# Fitting a helical minibinder to a bacterial cupin

This site asks a binder to cover hydrophobic side chains and exposed backbone while accommodating the charged groups around them, most of which are acidic. Covering a greasy surface usually pays, but stripping water from a polar group is costly unless the binder supplies a new partner. The target is a bacterial quercetin dioxygenase-like cupin family protein, and the binder has 63 residues, arranged as an N-terminal loop and two helices.

Target sequence: MKPFYATGILLLLLTSVCSAQDAPQAAPQDALVKITRSGSQPPEIGIPDYYAGTVRKEALFDADEPSRVVGGVVTYEPGSRTAWHIHPLGQVLIISAGVGLVQQWGQPVQEVREGDIIWIPAGVKHWHGATDNSRMRHVAITEALDGKSVEWLEKVDQQDG

Starting binder: HREIYMTEKEYNRYIKILTGIINDLQSAYNKSGSPKEKKRALSRIKWLERAYADAEQAYEEQA

This is the structural model for those sequences.
């Protein structure tokens, strides 16, 4: 009797196992600290549509859901810069090396240095890059809106400064 | 120094993008059943509206 109707018992056991065994889907990796090691990935090179000069993006990360934070480390060779752009929900820059430039449209260019923290408010048209004489490196931390963290605008004209 | 000039075409593109973001946040506001999420969306809309107003003022003032 018992050993020959395993099909019915198996269906009940599968139902019980499914409800009792969802614990293994809470993977240990979802609970662990994640480290993106410097130099562990080839850098992404900024494309000419959005950058002038040589710009390297590295240590790129997307935080796990439910966070919407994205970020990475960006290095600008001397004279290199972004196009004009905006961040739908703003951006933090942390200058980690060298001397850089930031400009909000309609305002003067400002020099930024190692240790400076820059808040770029949501929707503000701006650019940033290195000076002509110094490499610049920063951390960028940005919140995405519906998977979008940046809207690119026109390239910066060559400027004194 | 050519620091602040923006063509009419560049200005219109910027304003269109700001309006698009405001519309997306308004949609999120309208769809949310959470008072906390509604308040967050409204706060973000206010910041974008300030960026919009500042862009208009700066564009009107450029020579």
């Amino acid at each position: 009797m018992k050993p020959f109707y395993a099909t019915g018992i198996l269906l009940l056991l599968l139902t019980s196992v499914c409800s009792a065994q969802d614990a293994p889907q809470a993977a240990p990796q979802d609970a662990l600290v994640k480290i993106t090691r410097s130099g562990s990935q080839p850098p992404e090179i900024g494309i000419p549509d959005y950058y002038a000069g040589t710009v390297r993006k590295e240590a790129l990360f997307d935080a796990d859901e439910p966070s919407r934070v994205v970020g990475g480390v960006v290095t600008y060779e001397p004279g290199s810069r972004t196009a004009w752009h905006i961040h739908p929900l703003g951006q933090v820059l942390i200058i980690s090396a060298g001397v850089g430039l930031v400009q909000q449209w309609g305002q003067p260019v400002q020099e930024v240095r190692e240790g400076d923290i820059i808040w770029i408010p949501a929707g503000v048209k701006h650019w940033h890059g290195a000076t002509d004489n110094s490499r610049m490196r920063h951390v960028a931390i940005t919140e995405a809106l519906d998977g979008k963290s940046v809207e690119w605008l026109e390239k910066v004209d060559q400027q004194d400064g | 120094h050519r620091e602040i000039y923006m063509t009419e075409k560049e200005y219109n593109r910027y304003i269109k993008i700001l309006t698009g973001i405001i519309n997306d946040l308004q949609s999120a506001y309208n769809k949310s059943g959470s008072p906390k999420e509604k308040k967050r969306a409204l706060s973000r809309i206010k910041w974008l509206e300030r960026a919009y107003a500042d862009a208009e003022q700066a564009y009107e003032e450029q020579a």

All structures and outcomes here are computed predictions, plausible but never checked by experiment. Each trial mutates the template, meaning the best design so far, and is compared with it. Mutations are always in the binder.

## Trial 1: E3Q/L25Y

Binder E3, in the loop, has no stable partner, while L25 on helix 1 rests against target L145. The binder carrying E3Q/L25Y is predicted to fall far short of the template, which is kept. No reliable bound arrangement emerges, so there are no new contacts to read. Tyrosine may be too bulky for the leucine's place.

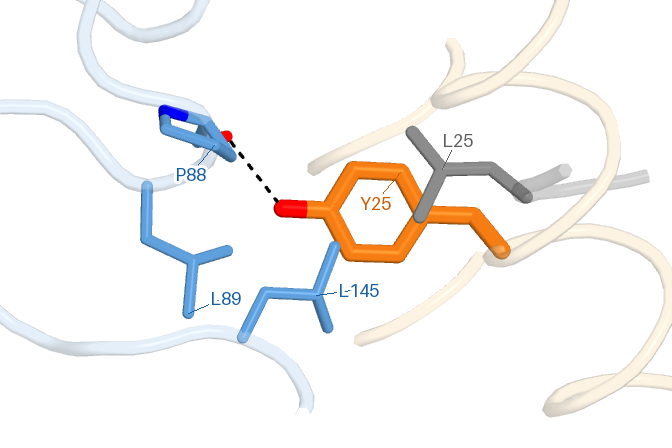
L25Y near target P88, L89 and L145, with the old side chain gray, the new one orange and target residues blue. Dashes in these pictures mark polar contacts in a single prediction; the text counts only contacts that most of the models share.

## Trial 2: Y5S/R44F

Binder Y5 grazes target W105. R44, on helix 2, lies against target L89 and forms a salt bridge with E143, close to the target's like-charged R68. For the Y5S/R44F variant, modelled binding is about the same, and the template stays. F44 contacts target L89 and A122, while binder R40 takes over the bridge to E143, which may offset the loss here.

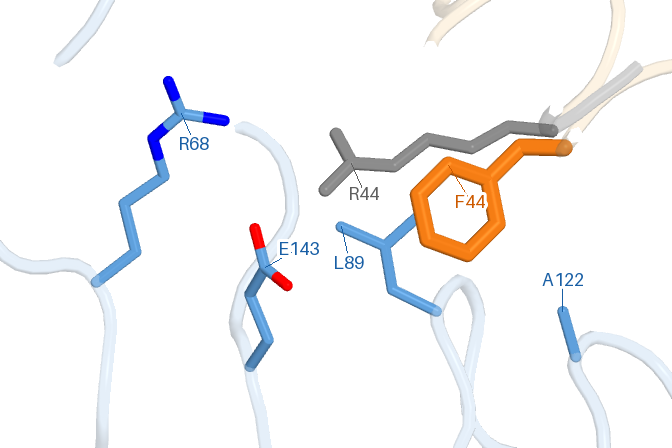
R44F with target R68, L89, A122 and E143.

## Trial 3: A55I/A58V

Both alanines sit on helix 2, where A58 touches target W105 and A55 has no lasting contact. Upon A55I/A58V, the complex is predicted to form less readily, so neither is kept. I55 reaches W105, but V58 only brushes it. The branched side chains may keep the helix from settling against the indole.

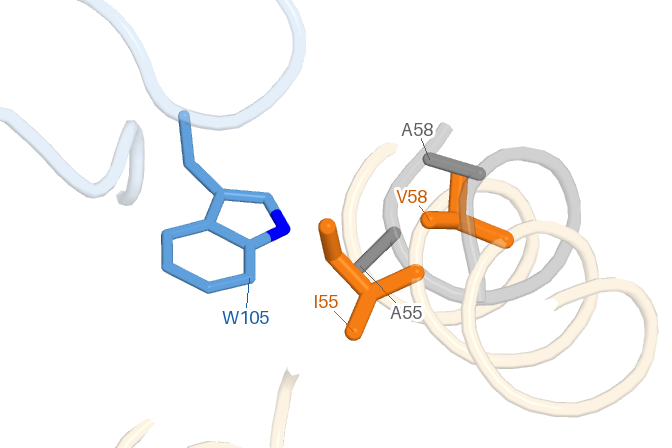
A55I and A58V beside target W105.

## Trial 4: E10D/L25Y

On helix 1, E10 lies against target E154 despite their shared charge, and L25 meets target L145. With E10D/L25Y present, the binder's hold is expected to loosen greatly, and the template stands. Again the model finds no dependable placement. L25Y is common to both such results and is the likelier cause, though it is never tested alone.

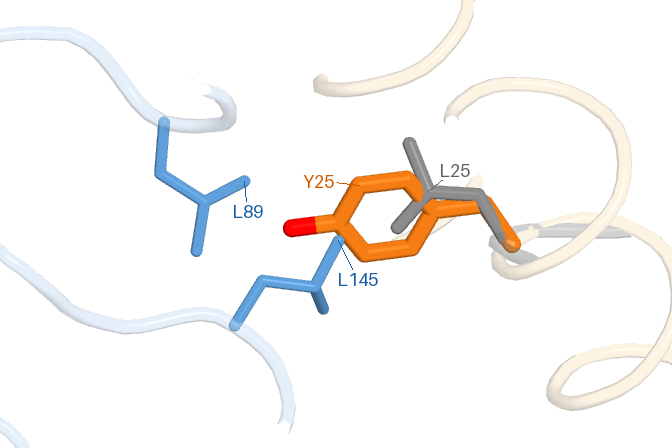
L25Y near target L89 and L145, with the variant laid onto the earlier design's pose.

## Trial 5: E3Q/R44M

Consider E3Q/R44M, which changes a free loop glutamate and the arginine that engages target L89 and E143. It worsens predicted binding and is dropped. Q3 finds no partner, M44 keeps the L89 contact, and binder R40 again bridges to E143. Methionine lacks the contact phenylalanine makes with target A122, so it may compensate less well.

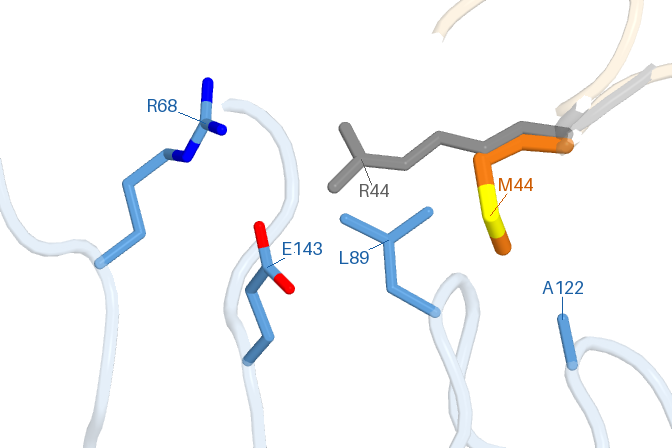
R44M with target R68, L89, A122 and E143.

## Trial 6: I17V/L42E

I17 on helix 1 sits against target I86 and E151, whereas L42 on helix 2 makes no persistent contact. The binder carrying I17V/L42E roughly matches the template in predicted binding and does not replace it. V17 keeps the same partners and E42 gains none, suggesting that isoleucine's extra carbon is dispensable.

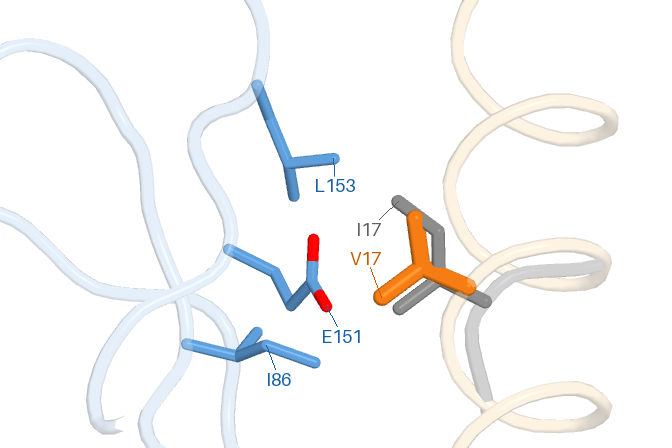
I17V with target I86, E151 and L153.

## Trial 7: I4N/D24S

Loop residue I4 skims target W105, G106 and Q107, and D24 on helix 1 sits near another acid, target D146. For the I4N/D24S variant, the interface is predicted to bind better, and this becomes the template.

N4 hydrogen-bonds to target Q103 and the G106 backbone, lies against W105 and G106, and bonds to W105 through its own backbone. S24 only grazes target L145 and D146. A better polar match in the loop and relief of charge repulsion could both contribute.

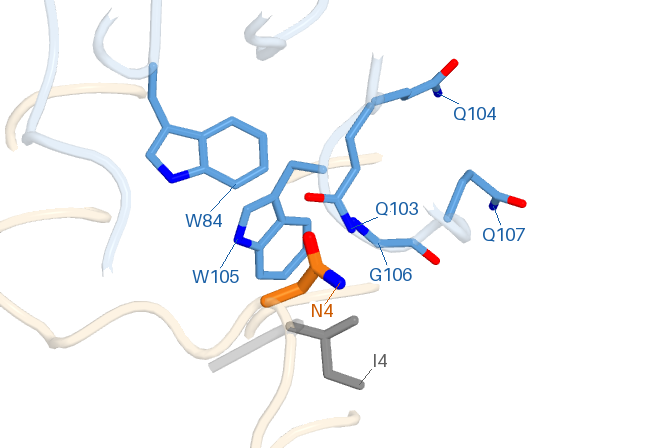
I4N with target W84 and Q103 through Q107.

## Trial 8: L18T/S24L

On helix 1, L18 covers target G123, and S24 lightly touches target L145 and D146. Upon L18T/S24L, the modelled complex forms less readily, so the template stays. L24 settles against L145, but T18 leaves G123 and scarcely reaches target I86. Binder Y14 also loses its contact with target L153 and its bond to the K125 backbone. Shortening residue 18 may unsettle the middle of the interface.

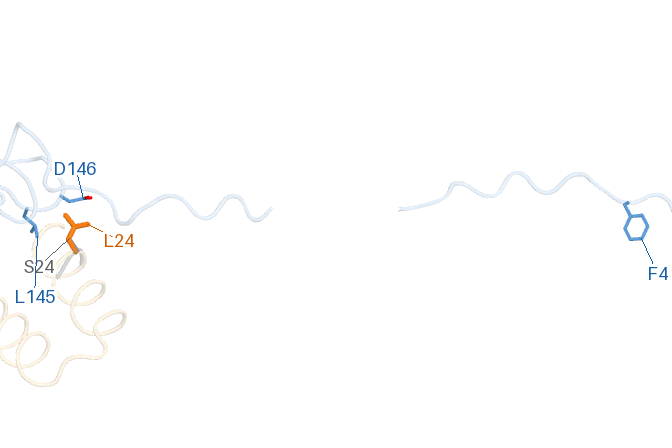
S24L with target F4, L145 and D146.

## Trial 9: E10F/I17R

Binder E10 faces target E154, and I17 contacts target I86 and E151. With E10F/I17R in place, the predicted grip stays about the same, and neither is adopted. F10 touches E154 without repulsion, and R17 forms a salt bridge with E151 but leaves I86. Exposed salt bridges often yield little net benefit, and losses elsewhere, including binder N4's bond to target G106, may cancel any gain.

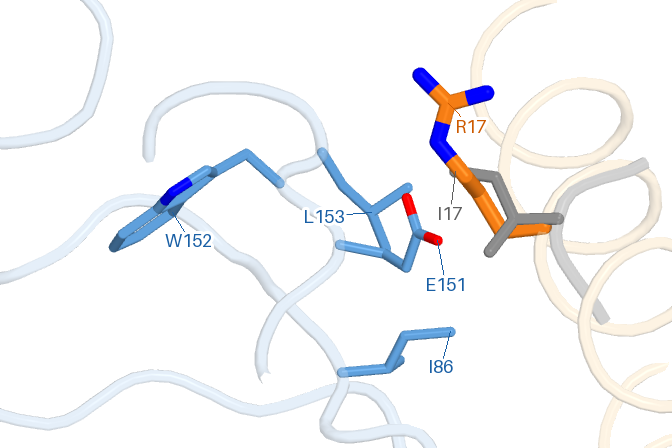
I17R with target I86, E151, W152 and L153.

## Trial 10: E10W/A28Q

Take E10W/A28Q, which replaces the glutamate beside target E154 and a helix 1 alanine with no regular partner. It improves computed binding and becomes the template.

W10 spreads over target L153 and E154, while Q28 brushes target L145 and D146. Binder S24 now rests on L145 and hydrogen-bonds to D146, and binder W47 bonds to the backbone of target A122. The benefit could come from these indirect adjustments as much as from either new side chain.

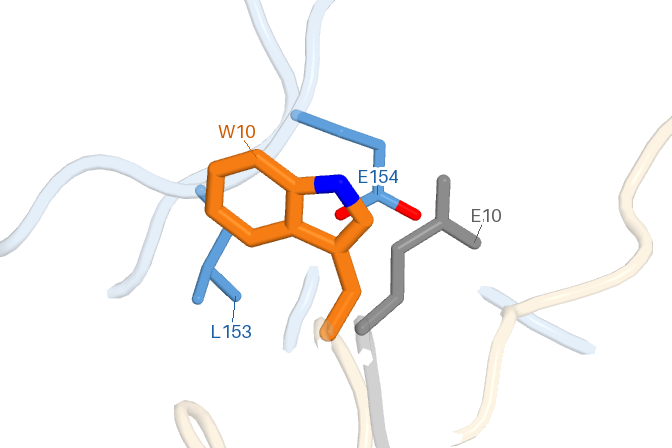
E10W with target L153 and E154.

## Trial 11: W10E/I17V

Binder W10 covers target L153 and E154, and I17 meets target I86 and E151. Carrying W10E/I17V, the binder is predicted to perform about as well as the template, which is retained. E10 again sits by the like-charged E154, and V17 keeps its partners. Since I17V also appears tolerated in trial 6, tryptophan seems inessential, and A28Q may have contributed to the previous gain.

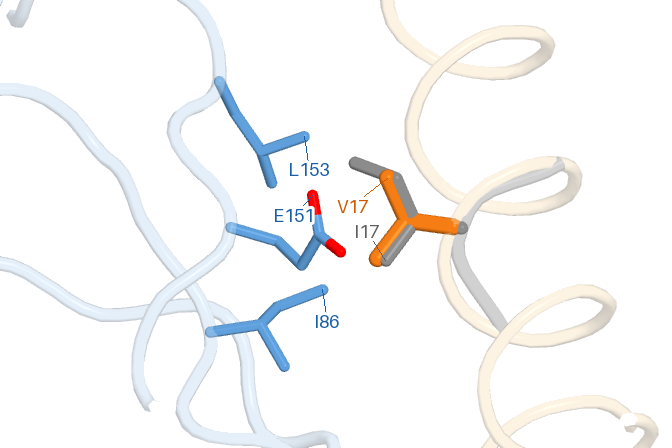
I17V with target I86, E151 and L153, the old binder laid onto the new pose.

## Trial 12: Y14D/A58V

Y14 on helix 1 nestles among target I86, K125 and L153 and hydrogen-bonds to the backbone of G123 and K125. Binder A58 touches target W105. For the Y14D/A58V variant, predicted binding is far worse, and the pair is discarded.

D14 forms a salt bridge with K125 but gives up the ring's packing and the backbone bonds, and it sits near target E154. Binder N4 and M6 lose contacts too. V58 still touches W105, so tyrosine's removal is the likelier cause, although A58V also features in an earlier setback.

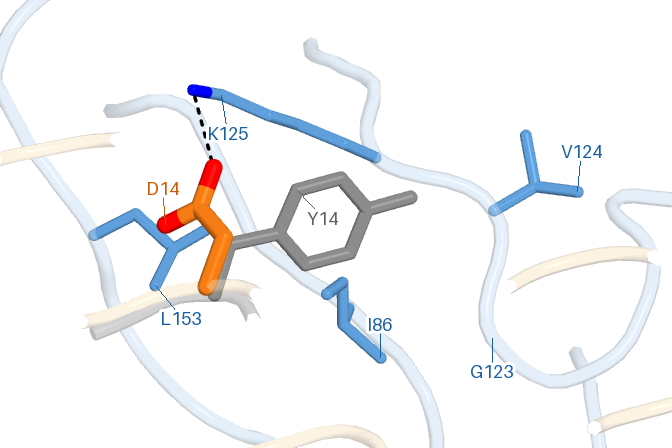
Y14D with target I86, G123, V124, K125 and L153.

## Trial 13: M6S/L18V

Loop residue M6 lies against target W105 and K125, and binder L18 covers target G123. Upon M6S/L18V, the complex is expected to form much less readily, leaving the template unchanged. S6 has no stable contact, V18 merely grazes target I86, and binder N4 and Y14 lose hydrogen bonding. Both replacements are smaller, so they probably leave formerly covered surface open.

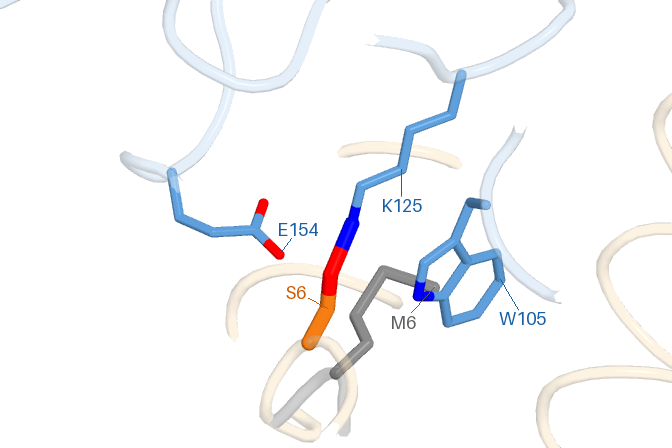
M6S with target W105, K125 and E154.

## Trial 14: R44A/Q62R

On helix 2, R44 engages target L89 and E143, while Q62 just reaches target W105. With R44A/Q62R present, the modelled hold loosens sharply, and neither is kept. A44 hardly meets L89, R62 has no partner, and binder W47 loses its bond to target A122. No replacement bridge from binder R40 appears, so losing both packing and charge pairing plausibly explains the large drop.

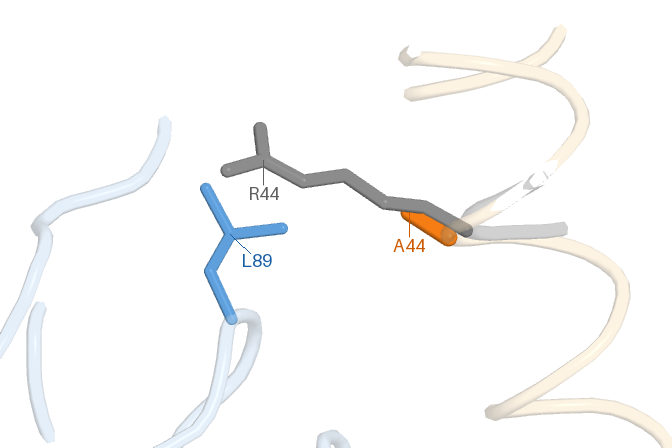
R44A beside target L89, the old binder laid onto the new pose.

## Trial 15: W10K/L25M

Consider W10K/L25M, at the positions covering target L153/E154 and target L145, respectively. It weakens predicted binding, so the template stays. K10 touches E154 without forming a salt bridge and loses L153, while M25 still meets L145. Binder W47 loses contacts with target P121 and A122. Glutamate is tolerated at position 10 without touching L153, so the methionine or the wider shifts may matter more.

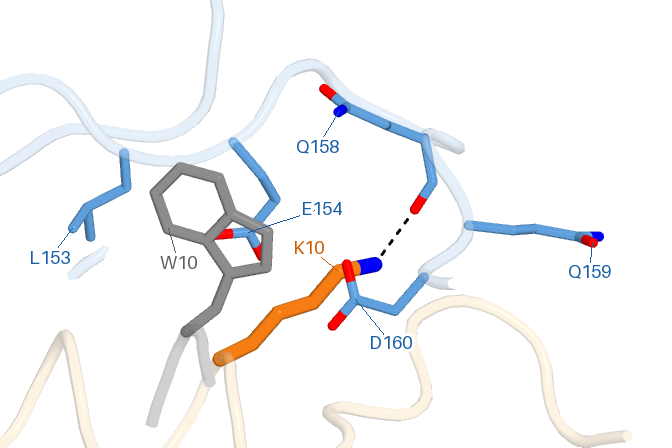
W10K with target L153, E154, Q158, Q159 and D160.

## Trial 16: N4R/R44Y

Binder N4 bonds through its backbone to target W105, and R44 holds target L89 and E143. The binder carrying N4R/R44Y underperforms the template in computed binding and is set aside. R4 only skims W105. Y44 contacts target L89 and A122 but cannot form the salt bridge, and binder S24 and W47 lose their hydrogen bonds. Either mutation could be responsible.

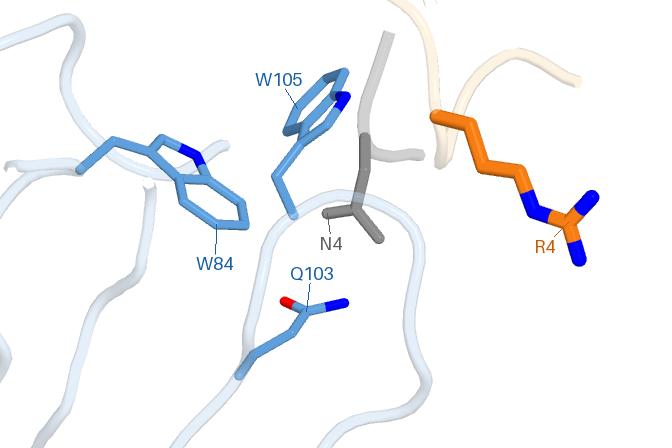
N4R with target W84, Q103 and W105.

## Trial 17: E3Y/M6Y

In the loop, E3 remains unengaged, while M6 touches target W105 and K125. For the E3Y/M6Y variant, the interface is predicted to bind better, making it the new template.

Y3 lies along target G106, Q107 and P108, and Y6 both contacts and hydrogen-bonds to W105. Binder N4 regains its bond to G106, though some contacts elsewhere lapse. Tyrosine's flat ring and polar tip probably suit this partly polar target loop, but the credit cannot be divided between the mutations.

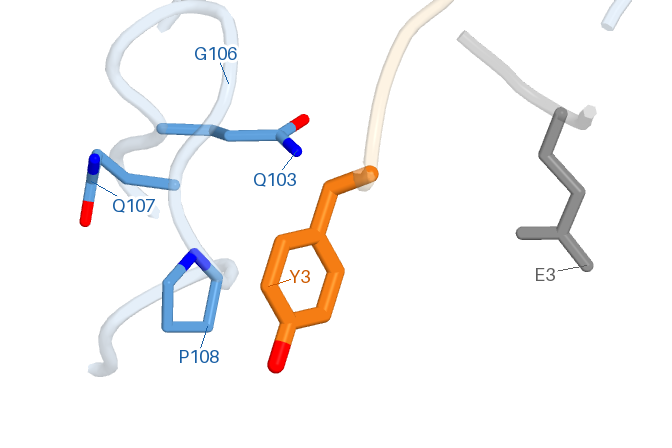
E3Y with target Q103, G106, Q107 and P108, the old binder laid onto the new pose.

## Trial 18: W10F/R44F

Binder W10 rests on target L153 and E154, and R44 contacts target L89 and E143. Upon W10F/R44F, the complex is predicted to form far less readily, and the template is kept.

F10 trades L153 for target Q158. F44 touches target L89 and A122 while binder R40 bridges to E143, as in trial 2. This time, however, binder S24 and W47 lose hydrogen bonds that the starting design lacks. The cost of R44F may therefore depend on its background, although W10F could share the blame.

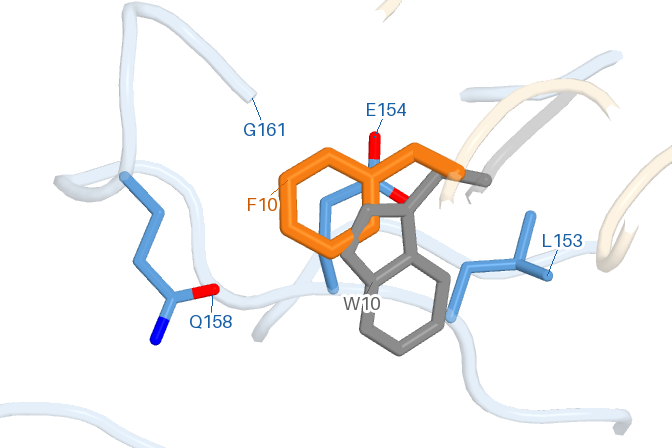
W10F with target L153, E154, Q158 and G161.

## The resulting design: E3Y/I4N/M6Y/E10W/D24S/A28Q

The best design comes from trial 17 and includes the mutations from trials 7 and 10. It is predicted to bind far better than the start, with a confidently modelled interface.

Final binder: HRYNYYTEKWYNRYIKILTGIINSLQSQYNKSGSPKEKKRALSRIKWLERAYADAEQAYEEQA

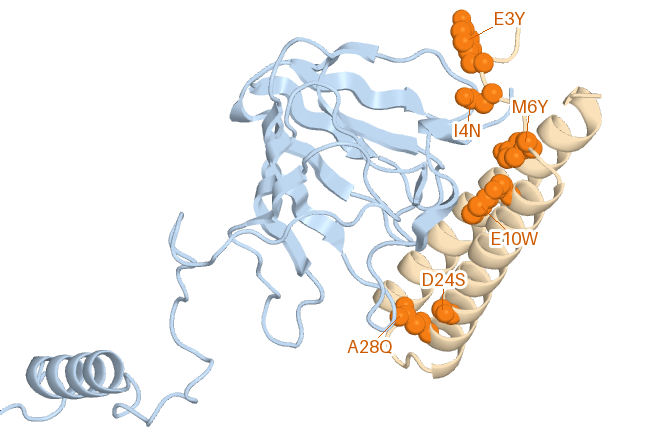
The whole final complex, with the target pale blue, the binder pale orange and side chains that differ from the start as orange spheres.

## What this target wants

The predictions favor a largely hydrophobic face on helix 1, centered on binder Y14, whose ring meets target I86, K125 and L153 and which hydrogen-bonds to the G123 backbone. Around it, binder L18 covers target G123, I21 meets target P88, L25 meets target L145, and R13 bonds to the backbone of target W152. Binder positions 10 and 17 appear more forgiving. Near target D146, the favored combination is a small, neutral serine at 24 with glutamine at 28.

In the binder's loop, the models prefer tyrosines at 3 and 6 with asparagine at 4, offering flat surfaces and hydrogen bonds to target W105 through P108. On helix 2, arginine is the safest choice at 44, since it both packs against target L89 and pairs with E143, while binder W47 and L48 cover the area around target A122.

The predictions argue against tyrosine at 25, aspartate at 14, smaller side chains at 6, 18 or 44, and added bulk at 55 and 58 together. Each of those warnings rests on paired mutations. Placing a positive charge beside a target acid brings no predicted gain in these trials, and the favored designs keep the central packing while adding neutral, hydrogen-bonding groups around it.